# A minibinder against a Saccharospirillum YqcC-like protein

The starting design is a helical minibinder of 94 residues that lays its first helix across the target, a YqcC-like domain-containing protein from Saccharospirillum. All structures and binding effects described here come from computation, not from experiments.

Target sequence: MAQIATLLDNLEAELRRLNLWSDVPPSTEALASTAPFAVDTLSLPQWLQWIYIQRLRALLDAGKPLPNGALVKPYADQYFDQQNDLPAHQLLHIIDRIDGELGRPDQHQ

Starting binder sequence: SFYLAFAYAFFVFFMLDLYDYYNENNDDLYEYFVNLSSEDEEILIELFSEYFEKYGENGTYEDAVELLEEIAEKLGMSDEDLDKLIEFARYKYQ

Here is the predicted structure of the unmutated complex.
Amino acid sequence: MAQIATLLDNLEAELRRLNLWSDVPPSTEALASTAPFAVDTLSLPQWLQWIYIQRLRALLDAGKPLPNGALVKPYADQYFDQQNDLPAHQLLHIIDRIDGELGRPDQHQ
Amino acid sequence: SFYLAFAYAFFVFFMLDLYDYYNENNDDLYEYFVNLSSEDEEILIELFSEYFEKYGENGTYEDAVELLEEIAEKLGMSDEDLDKLIEFARYKYQ
């Protein structure tokens, strides 16, 4: 749990270093209105910044269970493979570490 | 494997979005999904993967309701919990 908080700090720092962190939030509709299966209103970096990091921090602060058994790394690999000239290796490593901390041991290995 | 990778990421989005929607209403539907067995989680991931393979970004509200009904059937969810999922879907599609 404490390692998740550090990893989220590192994820934020790496998004900032890559110029993927934005001071301008998505619209209230984009943040609230992703149809459960329509994922086209936020890019992966926006989702990481405005949903993933913030919600995981809120869950930690509330003492609630964190998401279990779900993986972001495989999708992130595919997303960043399509991004020319973006050196995402460290970003992807941090995402992989978070997946490892959230997942069950037998689901990751 | 492309739709499977997306389905795993989508499951994280799904759970976090449920948490955001239902935390104010004192419902623990988020905790239901977080506490799924590995077998039930695999069922859910496969259903998401099949949905996105068929519809991509183009699913309608009715397509989503159909998926939610299948999820509820396969996971043995109560009618009350299915109604909550459908309410959530209606909120997101409004």

Target residues are marked as such, and all others belong to the binder. Along helix 1, Phe2 meets target Gln78, Val12 sits among target Trp47, Tyr52, Ala70 and Val72, and Leu16 lies against target Tyr52, Arg55 and Pro67. Helix 2 reaches target Pro65, while helices 3 to 5 gather around the target loop carrying Pro36 and Phe37.

Each variant is made from the best design so far, called the parent, and is compared with it. Substitutions carry forward only when a variant becomes the new parent.

## Helix 1 and its flanking helices

Q: Glu41, in helix 3, rests against target Gly69. What does p.Glu41Leu do?

A: Predicted binding is essentially unchanged, and the parent stays. Leucine also rests on target Gly69, which suggests that this contact does not require a negative charge.

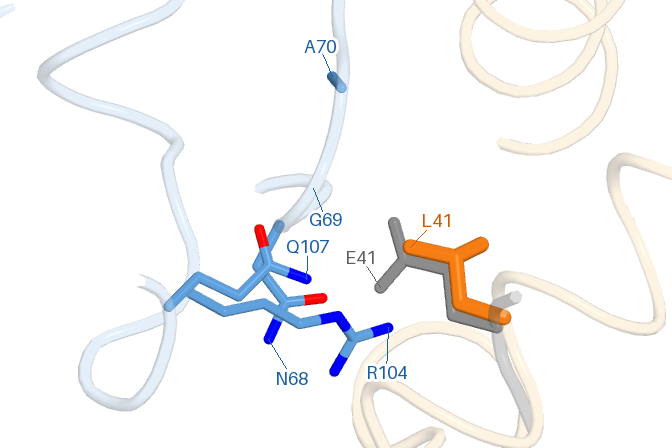
The p.Glu41Leu site, with the old side chain in gray, the new one in orange, and target residues including Gly69 and Arg104 in blue. Throughout, dashed lines are the polar contacts of just the one model drawn; some don't hold up in repeat predictions, and the text doesn't count them.

Q: Phe88, in helix 5, covers target Pro36. How does p.Phe88Leu fare?

A: It is predicted to weaken binding. Leu88 makes no lasting contact, and Phe6 and Phe52 lose target Val39 and Phe37, respectively. Aromatic rings stack well on proline, and the smaller leucine probably falls short.

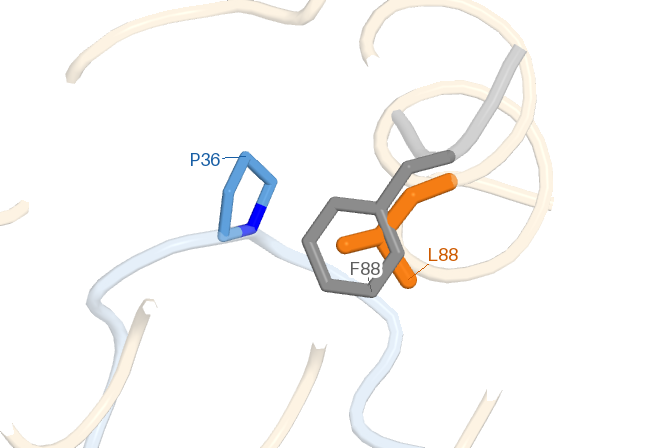
Substitution p.Phe88Leu beside target Pro36.

Q: Ser1 grazes target Gln78 and Asp17 grazes target Thr34, while Tyr8 lies on target Leu71 and Leu67 on target Phe37. What follows from combining p.Ser1Glu, p.Tyr8Phe, p.Asp17Gly and p.Leu67Ile?

A: The variant underperforms in silico and cannot be placed reliably on the target. Glycine may loosen helix 1, but its effect cannot be separated from the others.

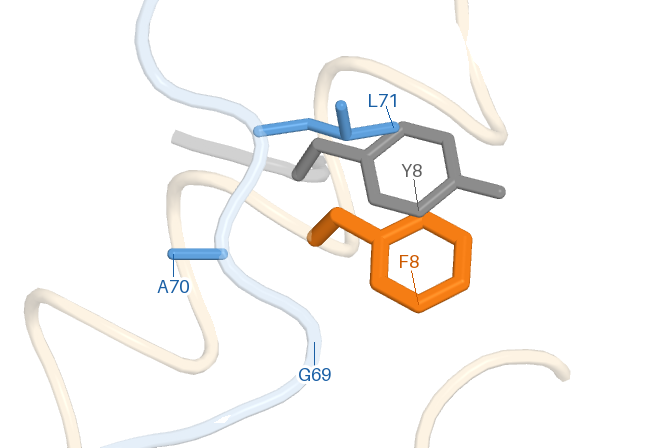
Substitution p.Tyr8Phe with target Gly69, Ala70 and Leu71.

Q: Ala9 touches target Tyr75 and shares a backbone hydrogen bond with target Leu71, and Phe48 meets target Phe37. What happens with p.Ala9Tyr and p.Phe48Gln?

A: The pair is expected to reduce affinity. Gln48 keeps its partner, but Tyr9 meets target Trp47 instead and the binder shifts, costing Val12, Met15 and Leu16 some packing. Tyrosine may be too bulky where the backbones approach so closely.

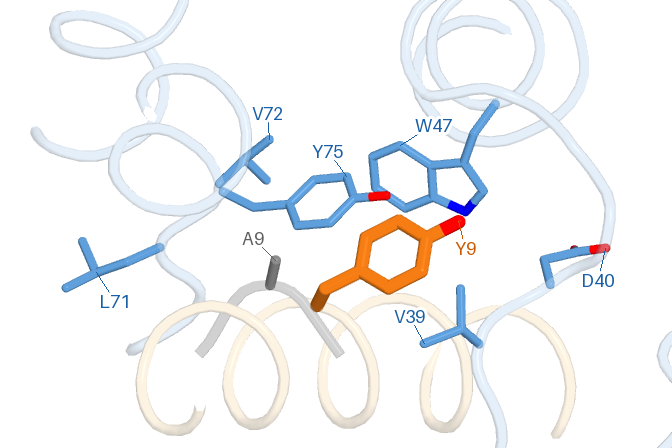
Substitution p.Ala9Tyr among target Trp47, Leu71 and Tyr75.

Q: Tyr30 lies against target Leu59 and Pro65 and hydrogen-bonds to that proline's backbone, whereas Tyr91 has no regular target partner. What is the effect of p.Tyr30Trp with p.Tyr91Ile?

A: They are predicted to impair binding severely, leaving no dependable model of the complex. Losing the Tyr30 hydroxyl is a plausible cause, although Ile91 could also disturb the fold.

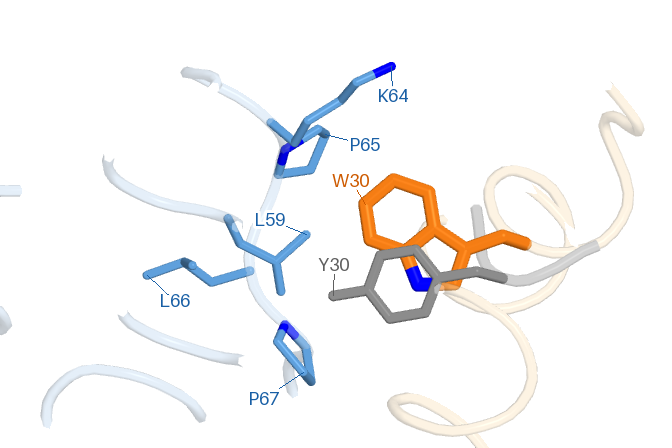
Substitution p.Tyr30Trp near target Leu59 and Pro65.

## The middle of helix 1 and the surrounding loops

Q: Met15 leans on target Pro67. How does p.Met15Gln compare?

A: It is predicted to strengthen binding, and this variant becomes the parent. Gln15 keeps the proline contact and hydrogen-bonds to the backbone of target Asn68, while the Val34 backbone also bonds to that residue. An amide seems to suit this loop's exposed polar groups while preserving much of methionine's reach.

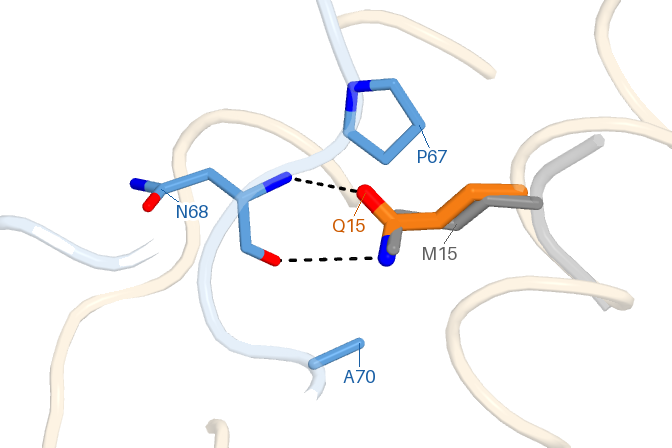
Substitution p.Met15Gln alongside target Pro67 and Asn68.

Q: Phe13 nestles against target Thr34, Trp47 and Ile51. What comes of p.Phe13Glu?

A: The variant roughly matches the parent in silico and is not kept. Glu13 retains only target Trp47, Leu16 loses target Tyr52, and Asp20 loses its salt bridge to target Arg55. The contacts do not explain why these losses are tolerated.

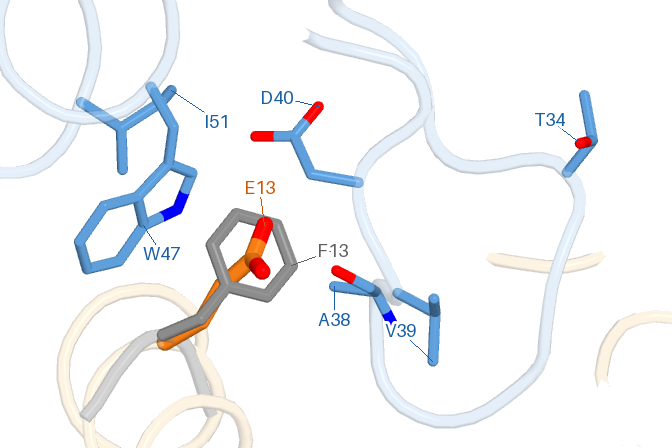
Substitution p.Phe13Glu with target Thr34, Trp47 and Ile51.

Q: Phe13 sits as before, Phe10 covers target Pro36 and Phe37, Asp20 pairs with target Arg55, and Ala64 touches target Phe37. What do p.Phe10Tyr, p.Phe13Glu, p.Asp20Glu and p.Ala64Thr do together?

A: The combination is expected to enhance affinity, and all four carry forward. Glu13 now lies against target Phe37 and Trp47, hydrogen-bonding to the former's backbone and the latter's side chain. Phe6 and Ala9 also gain target Phe37. Tyr10 keeps target Pro36, Glu20 touches target Arg55 without a salt bridge, and Thr64 makes no regular contact. Since Glu13 alone makes little difference, its companions may help it reach these hydrogen-bond donors.

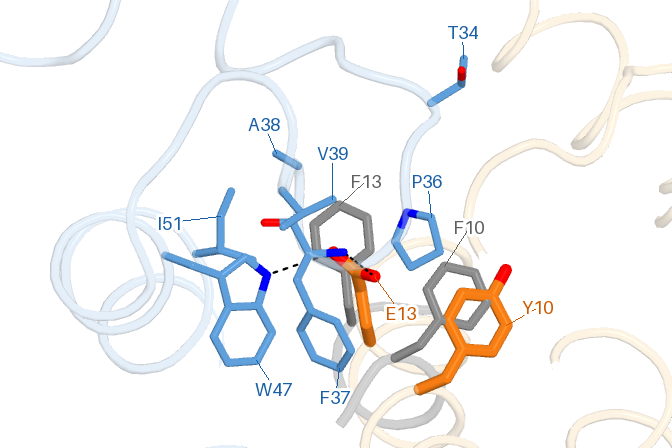
Substitutions p.Phe13Glu and p.Phe10Tyr by target Pro36, Phe37 and Trp47.

Q: In this parent, Asp17 forms a salt bridge with target Arg55. What does p.Asp17Glu change?

A: It is predicted to diminish binding. Glu17 has the same charge but loses the bridge, probably because its extra methylene misplaces the carboxylate.

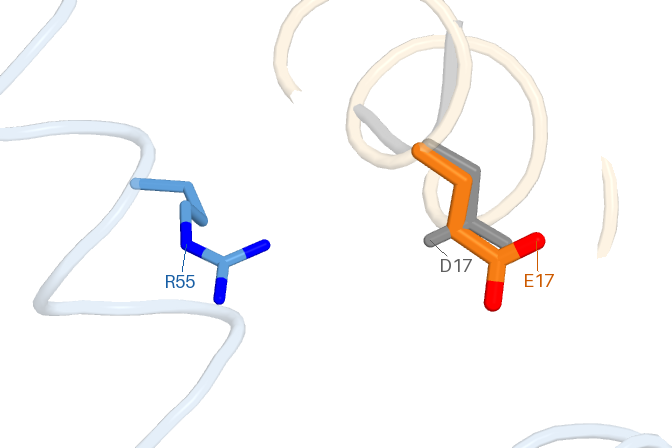
Substitution p.Asp17Glu opposite target Arg55.

Q: Tyr8 touches target Leu71, Glu13 bonds to target Phe37 and Trp47, Asp27 forms a salt bridge with target Lys64, and Asn35 brushes target Arg104. How do p.Tyr8Trp, p.Glu13Phe, p.Asp27Ser and p.Asn35Thr fare?

A: Together they underperform in silico. Trp8 adds target Pro105 and Phe13 settles on target Trp47 and Ile51, but Ser27 and Thr35 make no lasting contact. The lost Glu13 hydrogen bonds and Asp27 salt bridge may outweigh the added packing.

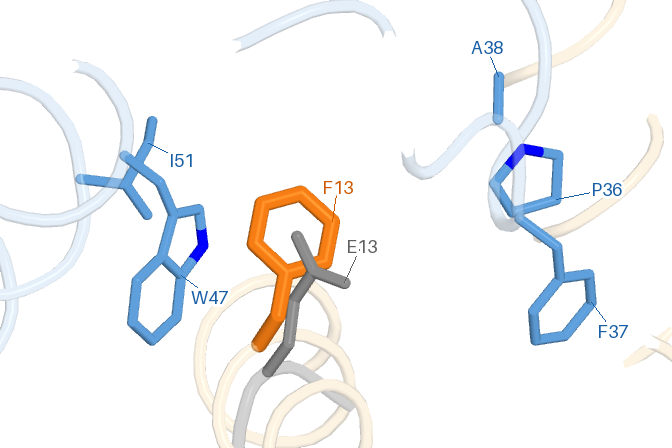
Substitution p.Glu13Phe near target Phe37, Trp47 and Ile51.

Q: Leu36, in the loop after helix 2, has no consistent target contact in this parent. What is the result of p.Leu36Glu?

A: It is expected to reduce affinity sharply, and the binder's placement becomes uncertain. Interface contacts offer no explanation, though leucine may support the binder's own fold in a way that a charged residue cannot.

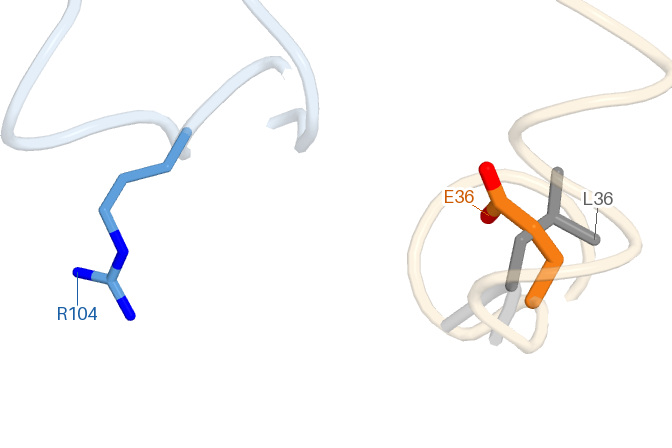
Substitution p.Leu36Glu with target Arg104.

Q: Glu13 bonds to target Phe37 and Trp47, and Leu16 fits against target Tyr52, Arg55 and Pro67. What if they trade places through p.Glu13Leu and p.Leu16Glu?

A: The swap is predicted to weaken binding greatly, and no trustworthy arrangement emerges. Either change could be responsible, since leucine's side chain cannot hydrogen-bond and glutamate brings charge into a largely nonpolar site.

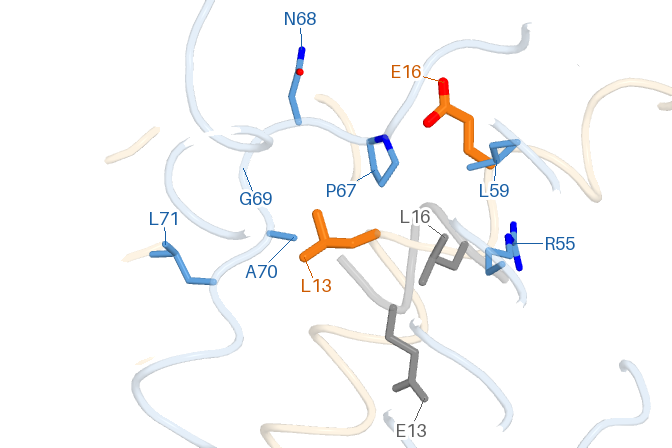
Substitutions p.Glu13Leu and p.Leu16Glu with target Arg55, Pro67 and Leu71.

Q: Leu16 occupies that same site, Ala5 touches target Pro74, and Asp17 and Asp27 pair with target Arg55 and Lys64. What do p.Ala5Leu, p.Leu16Gln, p.Asp17Trp and p.Asp27Gln bring?

A: This variant underperforms by a wide margin in silico, with no well-defined docking. Removing the salt bridges while making position 16 polar is a likely cause, though no substitution is isolated.

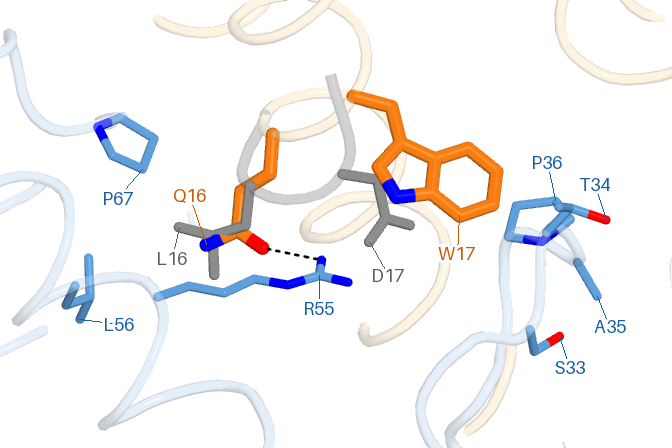
Substitutions p.Leu16Gln and p.Asp17Trp near target Thr34, Arg55 and Pro67.

Q: Glu13 accepts hydrogen bonds from target Trp47 and the backbone of target Phe37. How does p.Glu13Lys perform?

A: It is predicted to diminish binding drastically. Lys13 still touches target Trp47 but bonds to the backbone of target Ser33 instead, and Phe6 and Ala9 lose target Phe37. Lysine's charged amine can only donate hydrogen bonds, so it probably cannot hold the loop as glutamate does.

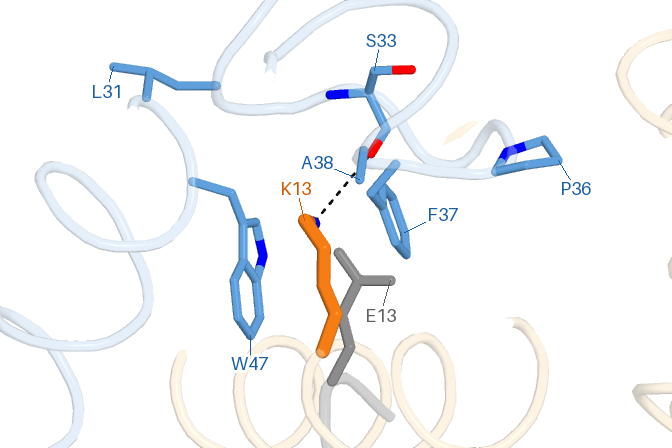
Substitution p.Glu13Lys with target Ser33, Phe37 and Trp47.

Q: Starting from those same Glu13 contacts, what does p.Glu13Val do?

A: Valine is predicted to impair binding. It touches target Trp47 without hydrogen bonding, while Tyr10 loses target Pro36 and Val12 loses target Tyr52 and Val72. A short nonpolar side chain apparently supplies neither glutamate's bonds nor phenylalanine's broad packing.

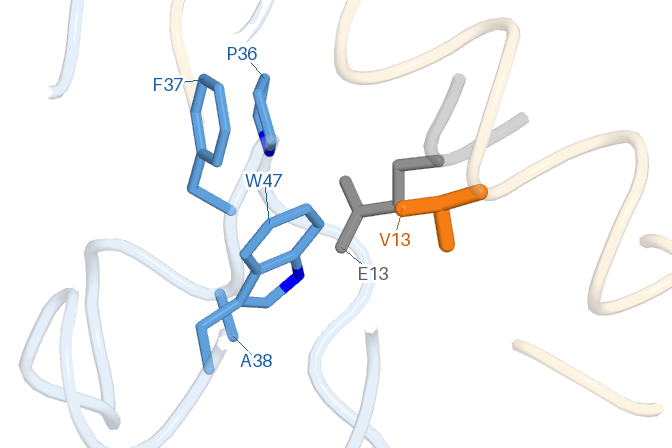
Substitution p.Glu13Val beside target Phe37 and Trp47.

## The rim of the interface

Q: Phe11 skims target Asn68 and Gly69, and loop residue Glu57 rests on target Val39. What follows from p.Phe11Trp with p.Glu57Thr?

A: The pair is predicted to boost binding and passes into the parent. Trp11 lies over target Gly69 and hydrogen-bonds to the backbone of target Asn68, while Thr57 touches target Pro36 and Val39. The indole supplies a donor that phenylalanine lacks, and threonine may suit its nonpolar neighbors better than glutamate. Either or both could account for the gain.

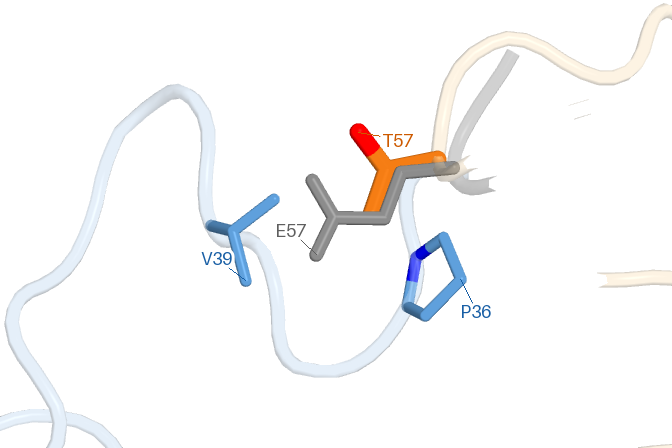
Substitution p.Glu57Thr next to target Pro36 and Val39.

Q: Phe2 lies on target Tyr75 and Gln78, and Ala5 on target Pro74. How do p.Phe2Leu and p.Ala5Phe compare with the parent?

A: They are expected to reduce affinity. Phe5 reaches target Leu71, Pro74 and Tyr75, but Leu2 disengages, and Ala9 loses target Tyr75 and its backbone bond to target Leu71. The new ring may prop helix 1 away from the surface.

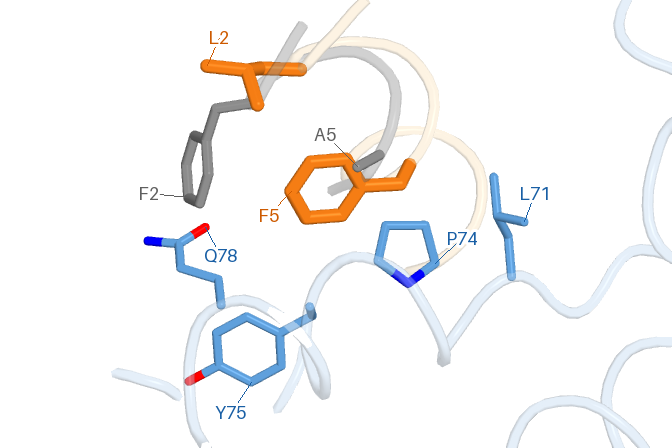
Substitutions p.Ala5Phe and p.Phe2Leu with target Leu71, Pro74, Tyr75 and Gln78.

Q: Tyr93, in helix 5, now sits against target Thr34. What is the effect of p.Tyr93Thr?

A: It is predicted to weaken binding substantially. Thr93 hardly reaches target Thr34, and Tyr10 loses target Phe37. The large ring may brace this target loop, though the modest contact changes do not fully explain so large an effect.

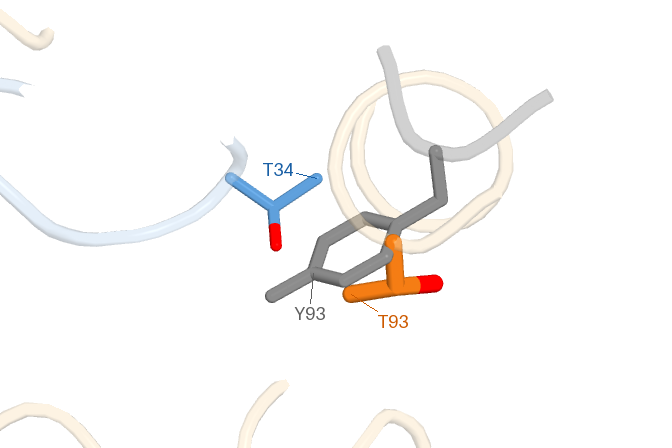
Substitution p.Tyr93Thr beside target Thr34.

Q: Glu41 still rests against target Gly69. What happens with p.Glu41Arg?

A: Arginine is predicted to improve binding and is kept. It touches the same glycine, while Tyr8 gains target Pro105 and Val34 loses target Pro65. Leucine makes little difference in the starting design, so arginine's length or positive charge may matter more than removal of the acid. The contacts do not settle the reason.

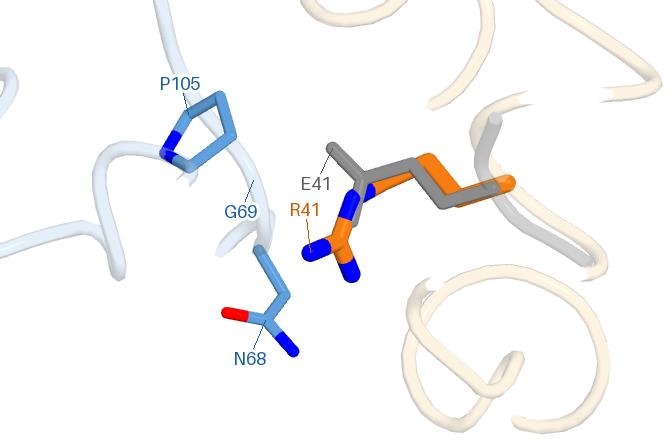
Substitution p.Glu41Arg with target Asn68, Gly69 and Pro105.

## The whole interface

The best design overall carries p.Phe10Tyr, p.Phe11Trp, p.Phe13Glu, p.Met15Gln, p.Asp20Glu, p.Glu41Arg, p.Glu57Thr and p.Ala64Thr. It far outperforms the starting design in silico, and its interface is modelled with confidence.

Final binder sequence: SFYLAFAYAYWVEFQLDLYEYYNENNDDLYEYFVNLSSEDREILIELFSEYFEKYGTNGTYEDTVELLEEIAEKLGMSDEDLDKLIEFARYKYQ

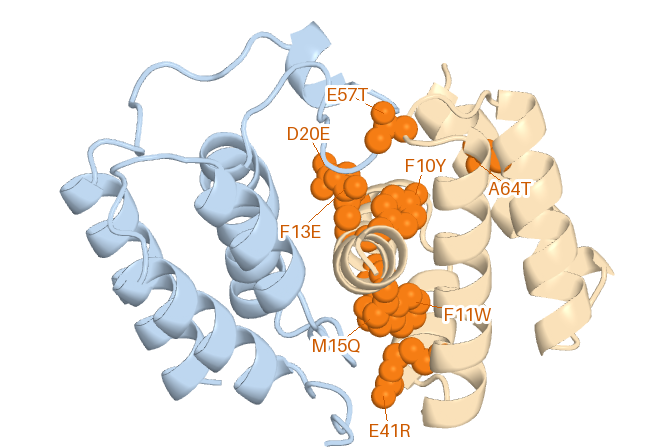
The final complex, with the target in pale blue, the binder in pale orange and side chains that differ from the start as orange spheres.

The predictions favor a binder whose first helix carries the interface, with nonpolar Val12 and Leu16 near target Tyr52 and small side chains at positions 5 and 9. Aromatic residues at positions 6, 10 and 93 line the target loop from Thr34 to Phe37, and Tyr30 holds target Pro65.

Around that packing, the predictions favor well-placed polar groups. Glu13, together with the substitutions that accompany it, accepts hydrogen bonds from target Phe37 and Trp47. Gln15 and Trp11 donate them to the backbone of target Asn68, and Asp17 and Glu20 form salt bridges with target Arg55. At the rim, arginine is preferred at position 41, and Thr57 is favored in company with Trp11.

Single substitutions argue against lysine or valine at position 13, a longer acid at 17, glutamate at 36, and smaller replacements for the rings at 88 and 93. With less certainty, because the evidence comes from combined substitutions, the predictions also discourage bulk at 5 and 9, polar side chains at 16, and replacing Tyr30.